Designing a minibinder against a Streptomyces IS110 family transposase

An isoleucine on an exposed strand is the hub of this site on an IS110 family transposase from Streptomyces. The starting 89-residue minibinder pairs its first strand with that target strand and lays its third helix over the isoleucine. All structures and binding effects described here are computed, not measured.

Target sequence: MDVLHERCAGVDISKKDAKVCVRTPTAKRRGSFTTETTTWGSTTNQVLALRDHLLAAEVTLVVIEATSDYWKPFYYLLSEDLAVILVNARQV

Starting binder: SREERIKARLLELIEEIVRALRAGDYKRAEELTKEFEKVLELLGKEGALEMLIYLVAALGENGFRANVEMNVNENDGSSTFDIVIRKIQ

Folding the sequences together gives this model.
Amino acid sequence: MDVLHERCAGVDISKKDAKVCVRTPTAKRRGSFTTETTTWGSTTNQVLALRDHLLAAEVTLVVIEATSDYWKPFYYLLSEDLAVILVNARQV
Amino acid sequence: SREERIKARLLELIEEIVRALRAGDYKRAEELTKEFEKVLELLGKEGALEMLIYLVAALGENGFRANVEMNVNENDGSSTFDIVIRKIQ
């Protein structure tokens, strides 16, 4: 149970850039987390660089929250190497 | 509670999906995954996401990866799900 949430990333795509928050446990105290926030463009090279960043951080799960149409390069490219949950909140 | 009963059923489905995948019964795993998607619709966003995280973790431990599309209707808060499971190569 606790291990399921150790290393995850949230990706917020409300415009054409992605705001990425990586959450990892700290060594100081069990149940404590460190977060780091970065911003990435949606070009193929930028998304592949994000992938490498997440893999280097040993992220095991990516949750993408999308309220814009720019989520596709992130979802499909990251899904090749990472477990990805897309939360797509669009009005019809 | 009703939510706890729904989550208990989802956990049972996760075990059945993994069992089917380990047996190579991919048709059965797909059927169970479709049932899992329907039961997820009974939860709110946070509860469904929690159960999806459990599914992803269990699949990963067994050499499979899930990619999930969760579509949220902002008018009534309902959700639909499309889960694709593939073997990690």

The hub is target Ile85, met by binder Leu49, Leu52 and Val56 from the helix and Val68 from the strand. Every round mutates the current lead, the best binder so far, which is initially the starting design.

Round 1. Problem: Binder Asn67, in the first strand, hydrogen-bonds to target Ser79 and the Val84 backbone, while binder loop residue Asn75 grazes target Gln91. What do N67Y and N75T do? Solution: The variant ranks lower and is dropped. Tyr67 rests against target Ser79 without either hydrogen bond, and Thr75 makes only faint contact. The lost bonds are a likely cause.

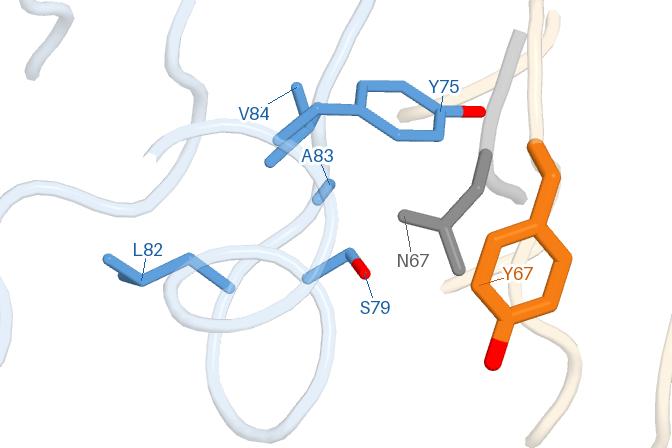
N67Y, with the old side chain in gray, the new one in orange and target residues, including Ser79 and Val84, in blue. Only one of the repeated predictions is pictured each time, with dashes for its possible hydrogen bonds; some don't hold up in repeat predictions, and the text doesn't count them.

Round 2. Problem: Binder Leu52 and Val68 both lean on target Ile85. How does the design fare with L52D and V68Y? Solution: It ranks far worse, and no reliable binding pose emerges. A charge beside Ile85 or a bulky ring on the pairing strand could each be responsible.

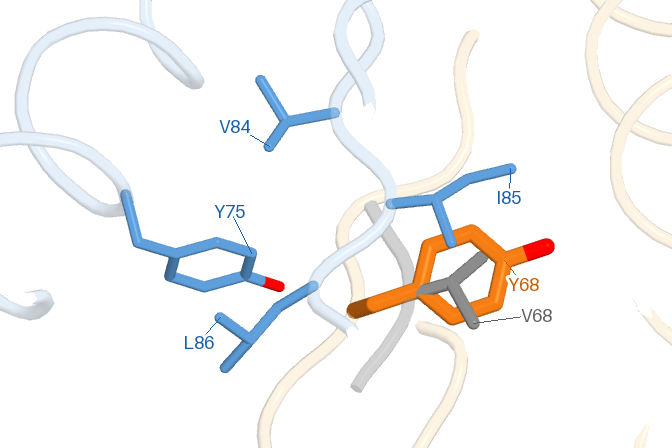
V68Y overlaid on the earlier design's pose, near target Val84, Ile85 and Leu86.

Round 3. Problem: The backbone of binder Val68 pairs with target Val84 and Leu86, and that of binder Val72 with target Asn88. What follows from V68A and V72S? Solution: The modelled interaction gets stronger, and this becomes the current lead. Ala68 leaves Ile85 but keeps its pairing, Ser72 adds a backbone bond to target Arg90, and binder Ile53 gains one to target His5. Smaller side chains may let the binder settle more closely, though neither mutation can be credited alone.

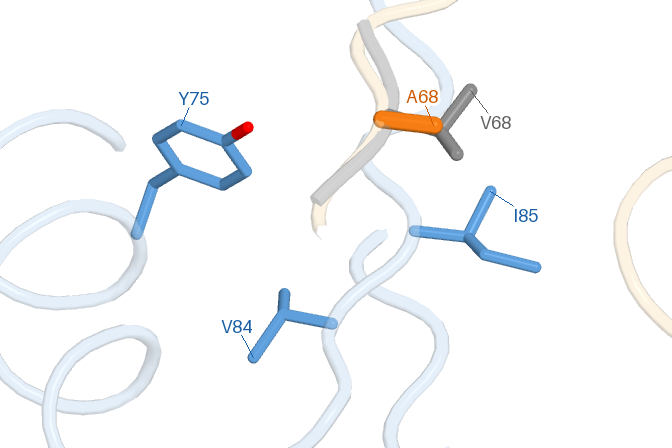
V68A beside target Tyr75, Val84 and Ile85.

Round 4. Problem: Binder Ala68 pairs with the target strand, and loop residue Glu74 lies against target Ala89, Arg90 and Gln91, hydrogen-bonding to the latter two. What about A68D with E74L? Solution: The pair is predicted to be strongly deleterious, leaving no trustworthy pose. Burying an aspartate near the strand pairing is probably costly, and leucine cannot make side-chain hydrogen bonds.

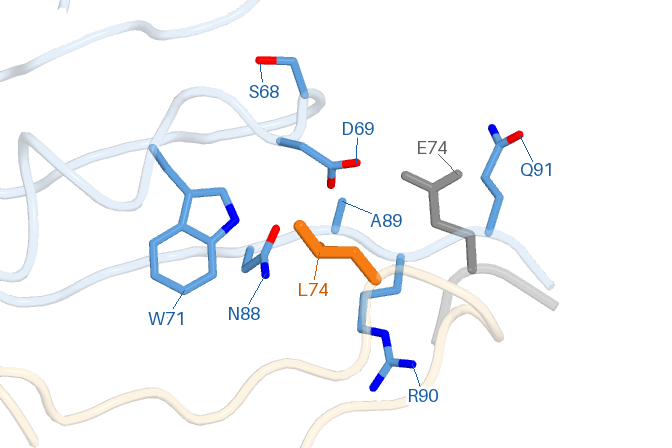
E74L superimposed on the earlier design's pose, near target Ala89, Arg90 and Gln91.

Round 5. Problem: Tyr54 in the binder's helix touches target Leu4, and Asn73 at the end of its first strand touches target Val92. How do Y54R and N73Q compare? Solution: The variant ranks higher, and both mutations are carried forward. Arg54 still meets Leu4, while Gln73 only brushes target Arg90. These contacts do not explain the gain.

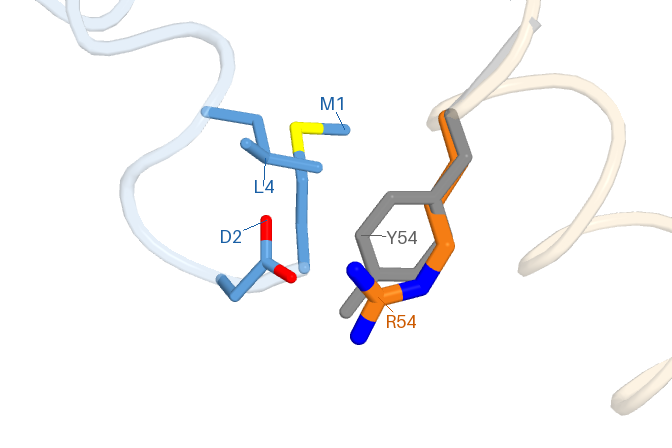
Y54R with target Met1, Asp2 and Leu4.

Round 6. Problem: Binder Ala68 pairs with target Val84 and Leu86, and Arg86, in the binder's second strand, bonds to the backbone of target Ser79 and Glu80. What happens with A68R and R86M? Solution: The design ranks far lower and cannot be placed with confidence. Arginine may be too large for position 68, and methionine cannot supply the hydrogen bonds of the old side chain at 86.

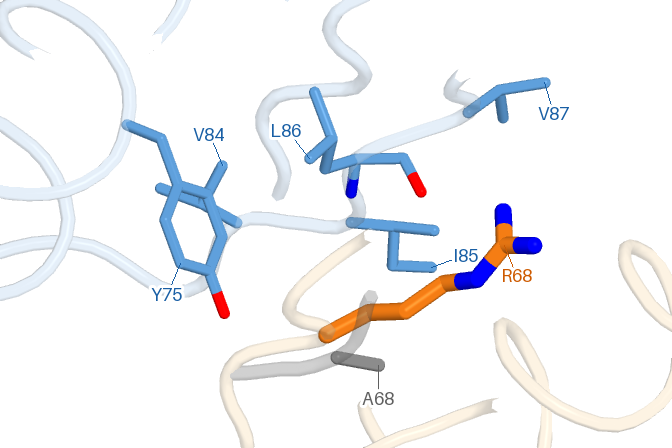
A68R laid onto the earlier design's pose, by target Val84, Ile85 and Leu86.

Round 7. Problem: Binder Asn67 bonds to the backbone of target Ser79 and Val84, and binder Glu69 lies on target Tyr75 and Leu86. What is the effect of N67Y and E69Y? Solution: The modelled interaction gets much weaker, with no dependable pose. As in round 1, tyrosine probably forfeits the asparagine's bonds, and a second ring nearby may add crowding.

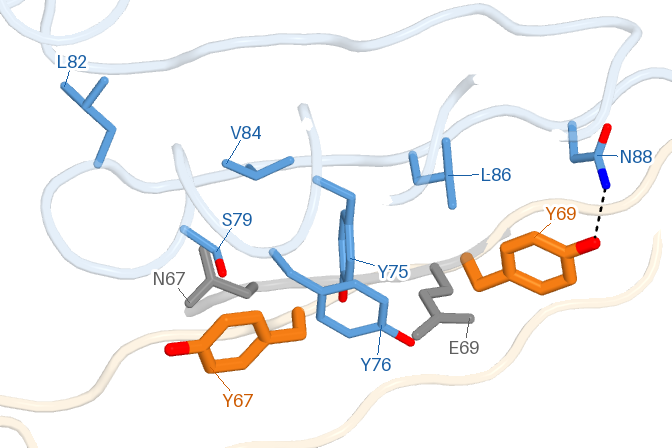
N67Y and E69Y with target Tyr75, Ser79, Val84 and Leu86.

Round 8. Problem: Binder Arg65 bonds to the backbone of target Glu80 and stretches along Asp81, Leu82 and Ala83, while binder Asn71 bonds to target Asn88. Where do R65I and N71D leave the design? Solution: It ranks far below the current lead. Ile65 reaches only Ala83, Asp71 trades its bond for contact with target Arg90, and the binder's helix loses hold of target His5. Losing hydrogen bonds at both ends of the strand plausibly loosens the whole fit.

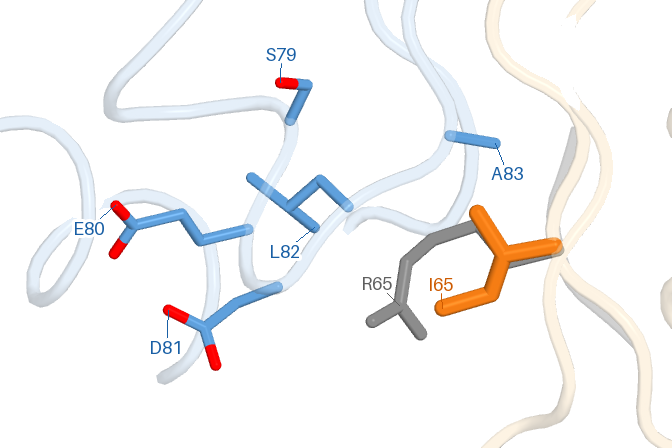
R65I beside target Glu80, Asp81, Leu82 and Ala83.

Round 9. Problem: Binder Ile53 touches target Leu61 and has a backbone bond to His5, while binder Arg86 holds the backbone of target Ser79 and Glu80. What do I53E and R86D bring? Solution: They are predicted to be highly deleterious. Glu53 keeps the old contacts, but Asp86 finds no steady partner, and binder Leu49 and Val56 come off target Ile85. Aspartate cannot donate arginine's hydrogen bonds, and the new acids may be repelled by target Asp2 and Glu80.

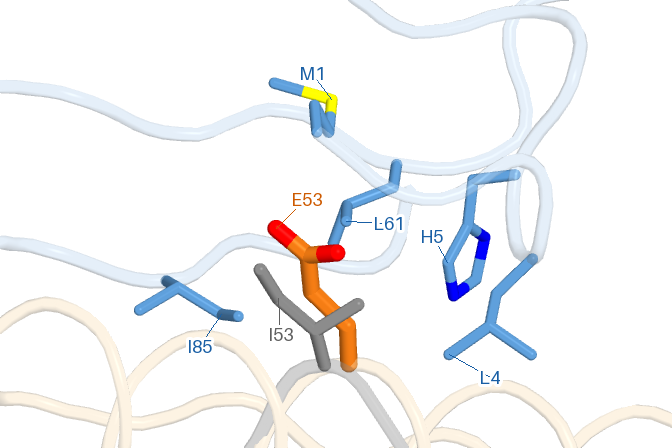
I53E among target Leu4, His5, Leu61 and Ile85.

Round 10. Problem: Binder Ile53 sits by target His5 and Leu61, and binder Glu69 by target Tyr75 and Leu86. How do I53K and E69I perform? Solution: The design ranks better and takes over as the current lead. Lys53 adds a salt bridge to target Asp2, and Ile69 adds target Trp71 to the earlier contacts. Charge pairing and a better match to a hydrophobic patch may both contribute.

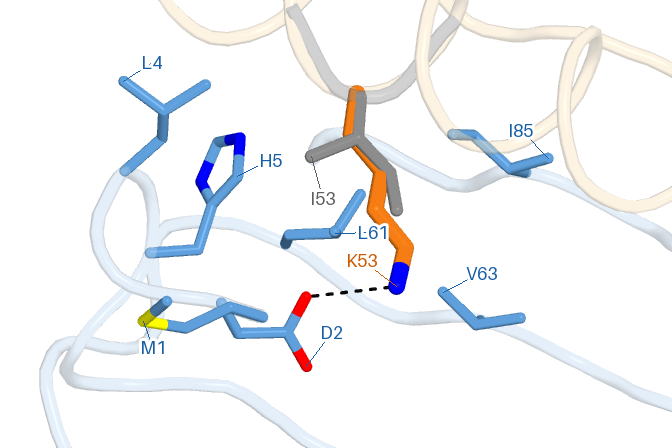
I53K with target Asp2, His5 and Leu61.

Round 11. Problem: Binder Ala66 skims target Ala83 and Val84, and binder Ala68 engages the target strand through its backbone alone. What comes of A66S and A68L? Solution: The modelled interaction gets weaker. Ser66 remains marginal, while Leu68 keeps the pairing and reaches target Ile85. Added contact is no guarantee of improvement: like the original valine, leucine may prevent the closer fit that alanine seems to allow.

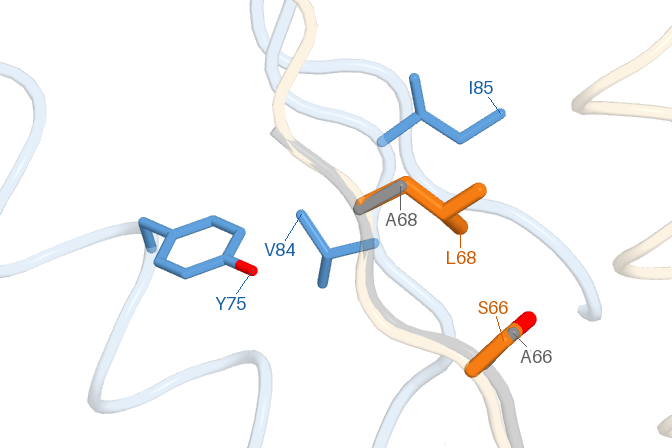
A68L and A66S near target Tyr75, Val84 and Ile85.

Round 12. Problem: Binder Leu49 covers target Ile85, and binder Glu74 now only grazes target Arg90 and Gln91. How does the design respond to L49D and E74D? Solution: It ranks much worse. Asp49 scarcely reaches target Val63 and Ile85, Asp74 meets target Val92, and the helix loses both its salt bridge and the contact of Arg54 with target Leu4. A charge in the hydrophobic cluster likely unseats the helix.

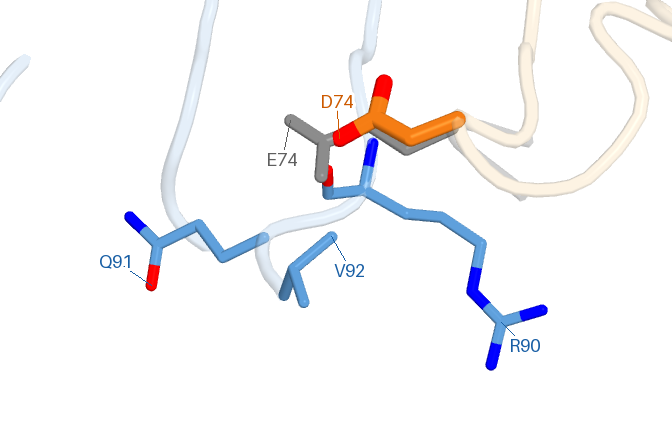
E74D alongside target Arg90, Gln91 and Val92.

Round 13. Problem: Binder Arg65 bonds to the backbone of target Glu80 and Asp81, and binder Ile69 spans target Trp71, Tyr75 and Leu86. What changes with R65Y and I69V? Solution: The combination is predicted to be deleterious. Tyr65 keeps the Asp81 bond but loses the one to Glu80, and the shorter Val69 misses Trp71. Either loss could account for the decline.

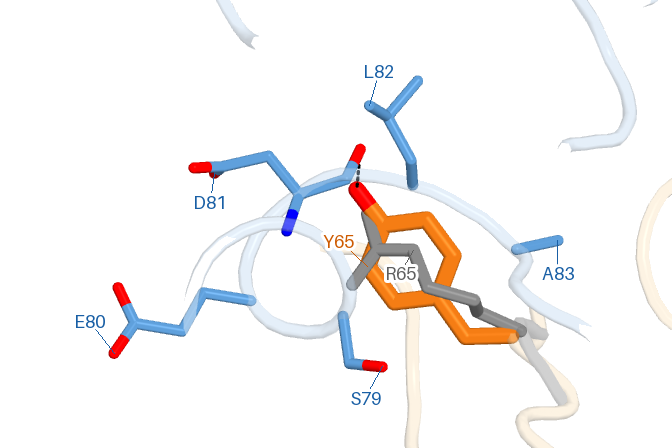
R65Y next to target Glu80, Asp81 and Leu82.

Round 14. Problem: Binder Lys53 forms the salt bridge with target Asp2, and binder Ala68 lies within the strand pairing. What results from K53N and A68W? Solution: The variant ranks far lower, and its pose is uncertain. Asparagine gives up the positive charge, and tryptophan probably has no room, consistent with the other large residues tried at 68.

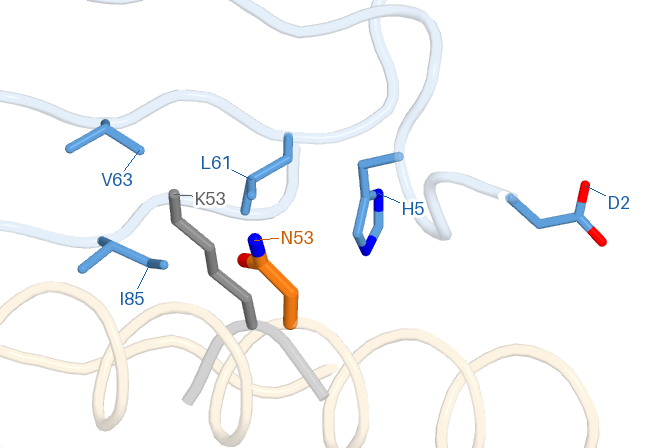
K53N with target Asp2, His5 and Leu61.

Round 15. Problem: Binder Ser72 pairs with target Asn88 and Arg90, while binder Glu74 lightly touches target Arg90 and Gln91. How do S72F and E74Q fare? Solution: They are predicted to be roughly neutral, so the current lead stays. Phe72 retains the pairing, and Gln74 contacts target Ala89 and makes a backbone bond with Arg90. Position 72 appears to work through its backbone, which would explain its tolerance.

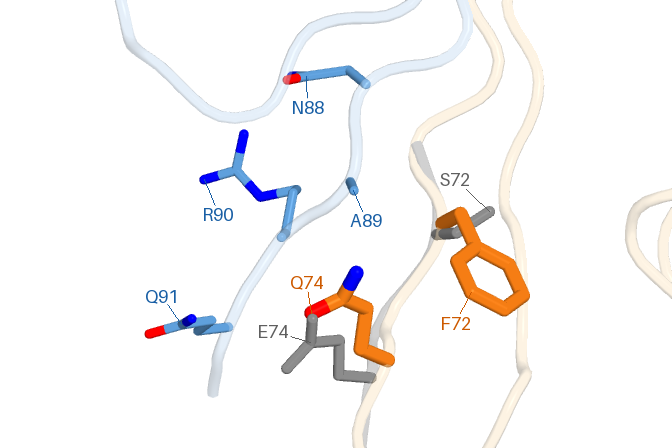
S72F and E74Q by target Asn88, Ala89, Arg90 and Gln91.

Round 16. Problem: Binder Lys53 pairs its charge with target Asp2, and binder Ala66 hardly meets target Ala83 and Val84. What do K53R and A66V do? Solution: The variant ranks about the same and is not adopted. Arg53 preserves the salt bridge, suggesting that either positive residue serves. Val66 adds a backbone bond to Val84 with no evident net benefit.

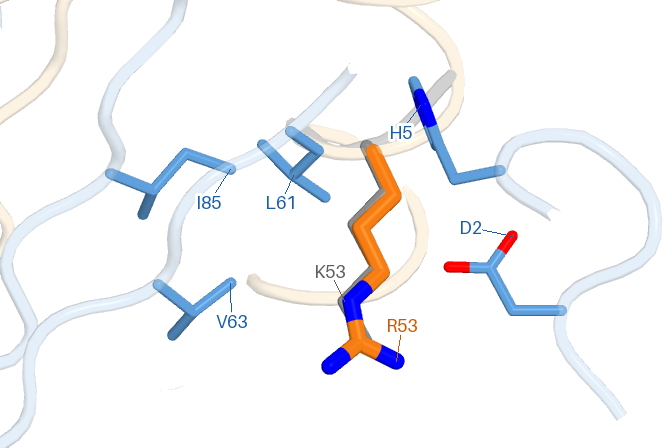
K53R near target Asp2, His5 and Leu61.

The best design overall is the one from round 10. It carries I53K, Y54R, V68A, E69I, V72S and N73Q, ranks far better than the start and has a confidently predicted interface.

Final binder: SREERIKARLLELIEEIVRALRAGDYKRAEELTKEFEKVLELLGKEGALEMLKRLVAALGENGFRANAIMNSQENDGSSTFDIVIRKIQ

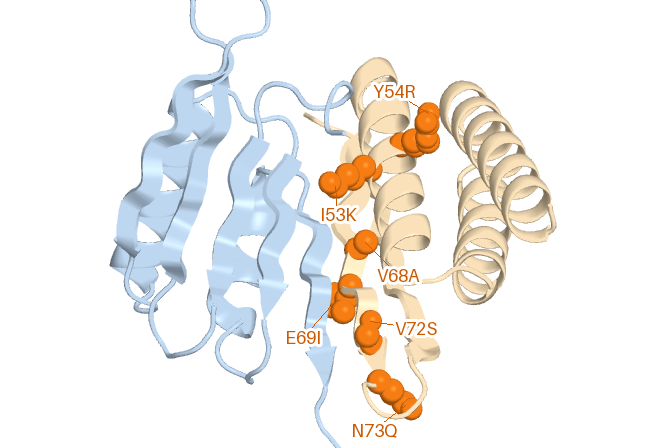
The final complex, with the target in pale blue, the binder in pale orange and side chains that differ from the start as orange spheres.

What does this target want from a binder? Since the mutations come in pairs, preferences at single positions are inferences. The predictions favor a strand whose backbone, at binder positions 68, 70 and 72, pairs with target Val84 through Arg90. Along it they favor a small alanine at 68 and a hydrophobic isoleucine at 69, long enough to reach target Trp71. Binder Arg65, Asn67 and Arg86 supply hydrogen bonds to the target backbone between Ser79 and Val84.

On the binder's helix, the predictions favor hydrophobic residues at 49, 52 and 56 around target Ile85, and lysine or arginine at 53 facing target Asp2. They disfavor acids on this helix face, bulky or charged residues at 68, tyrosine at 67, and giving up the binder's arginines at 65 and 86.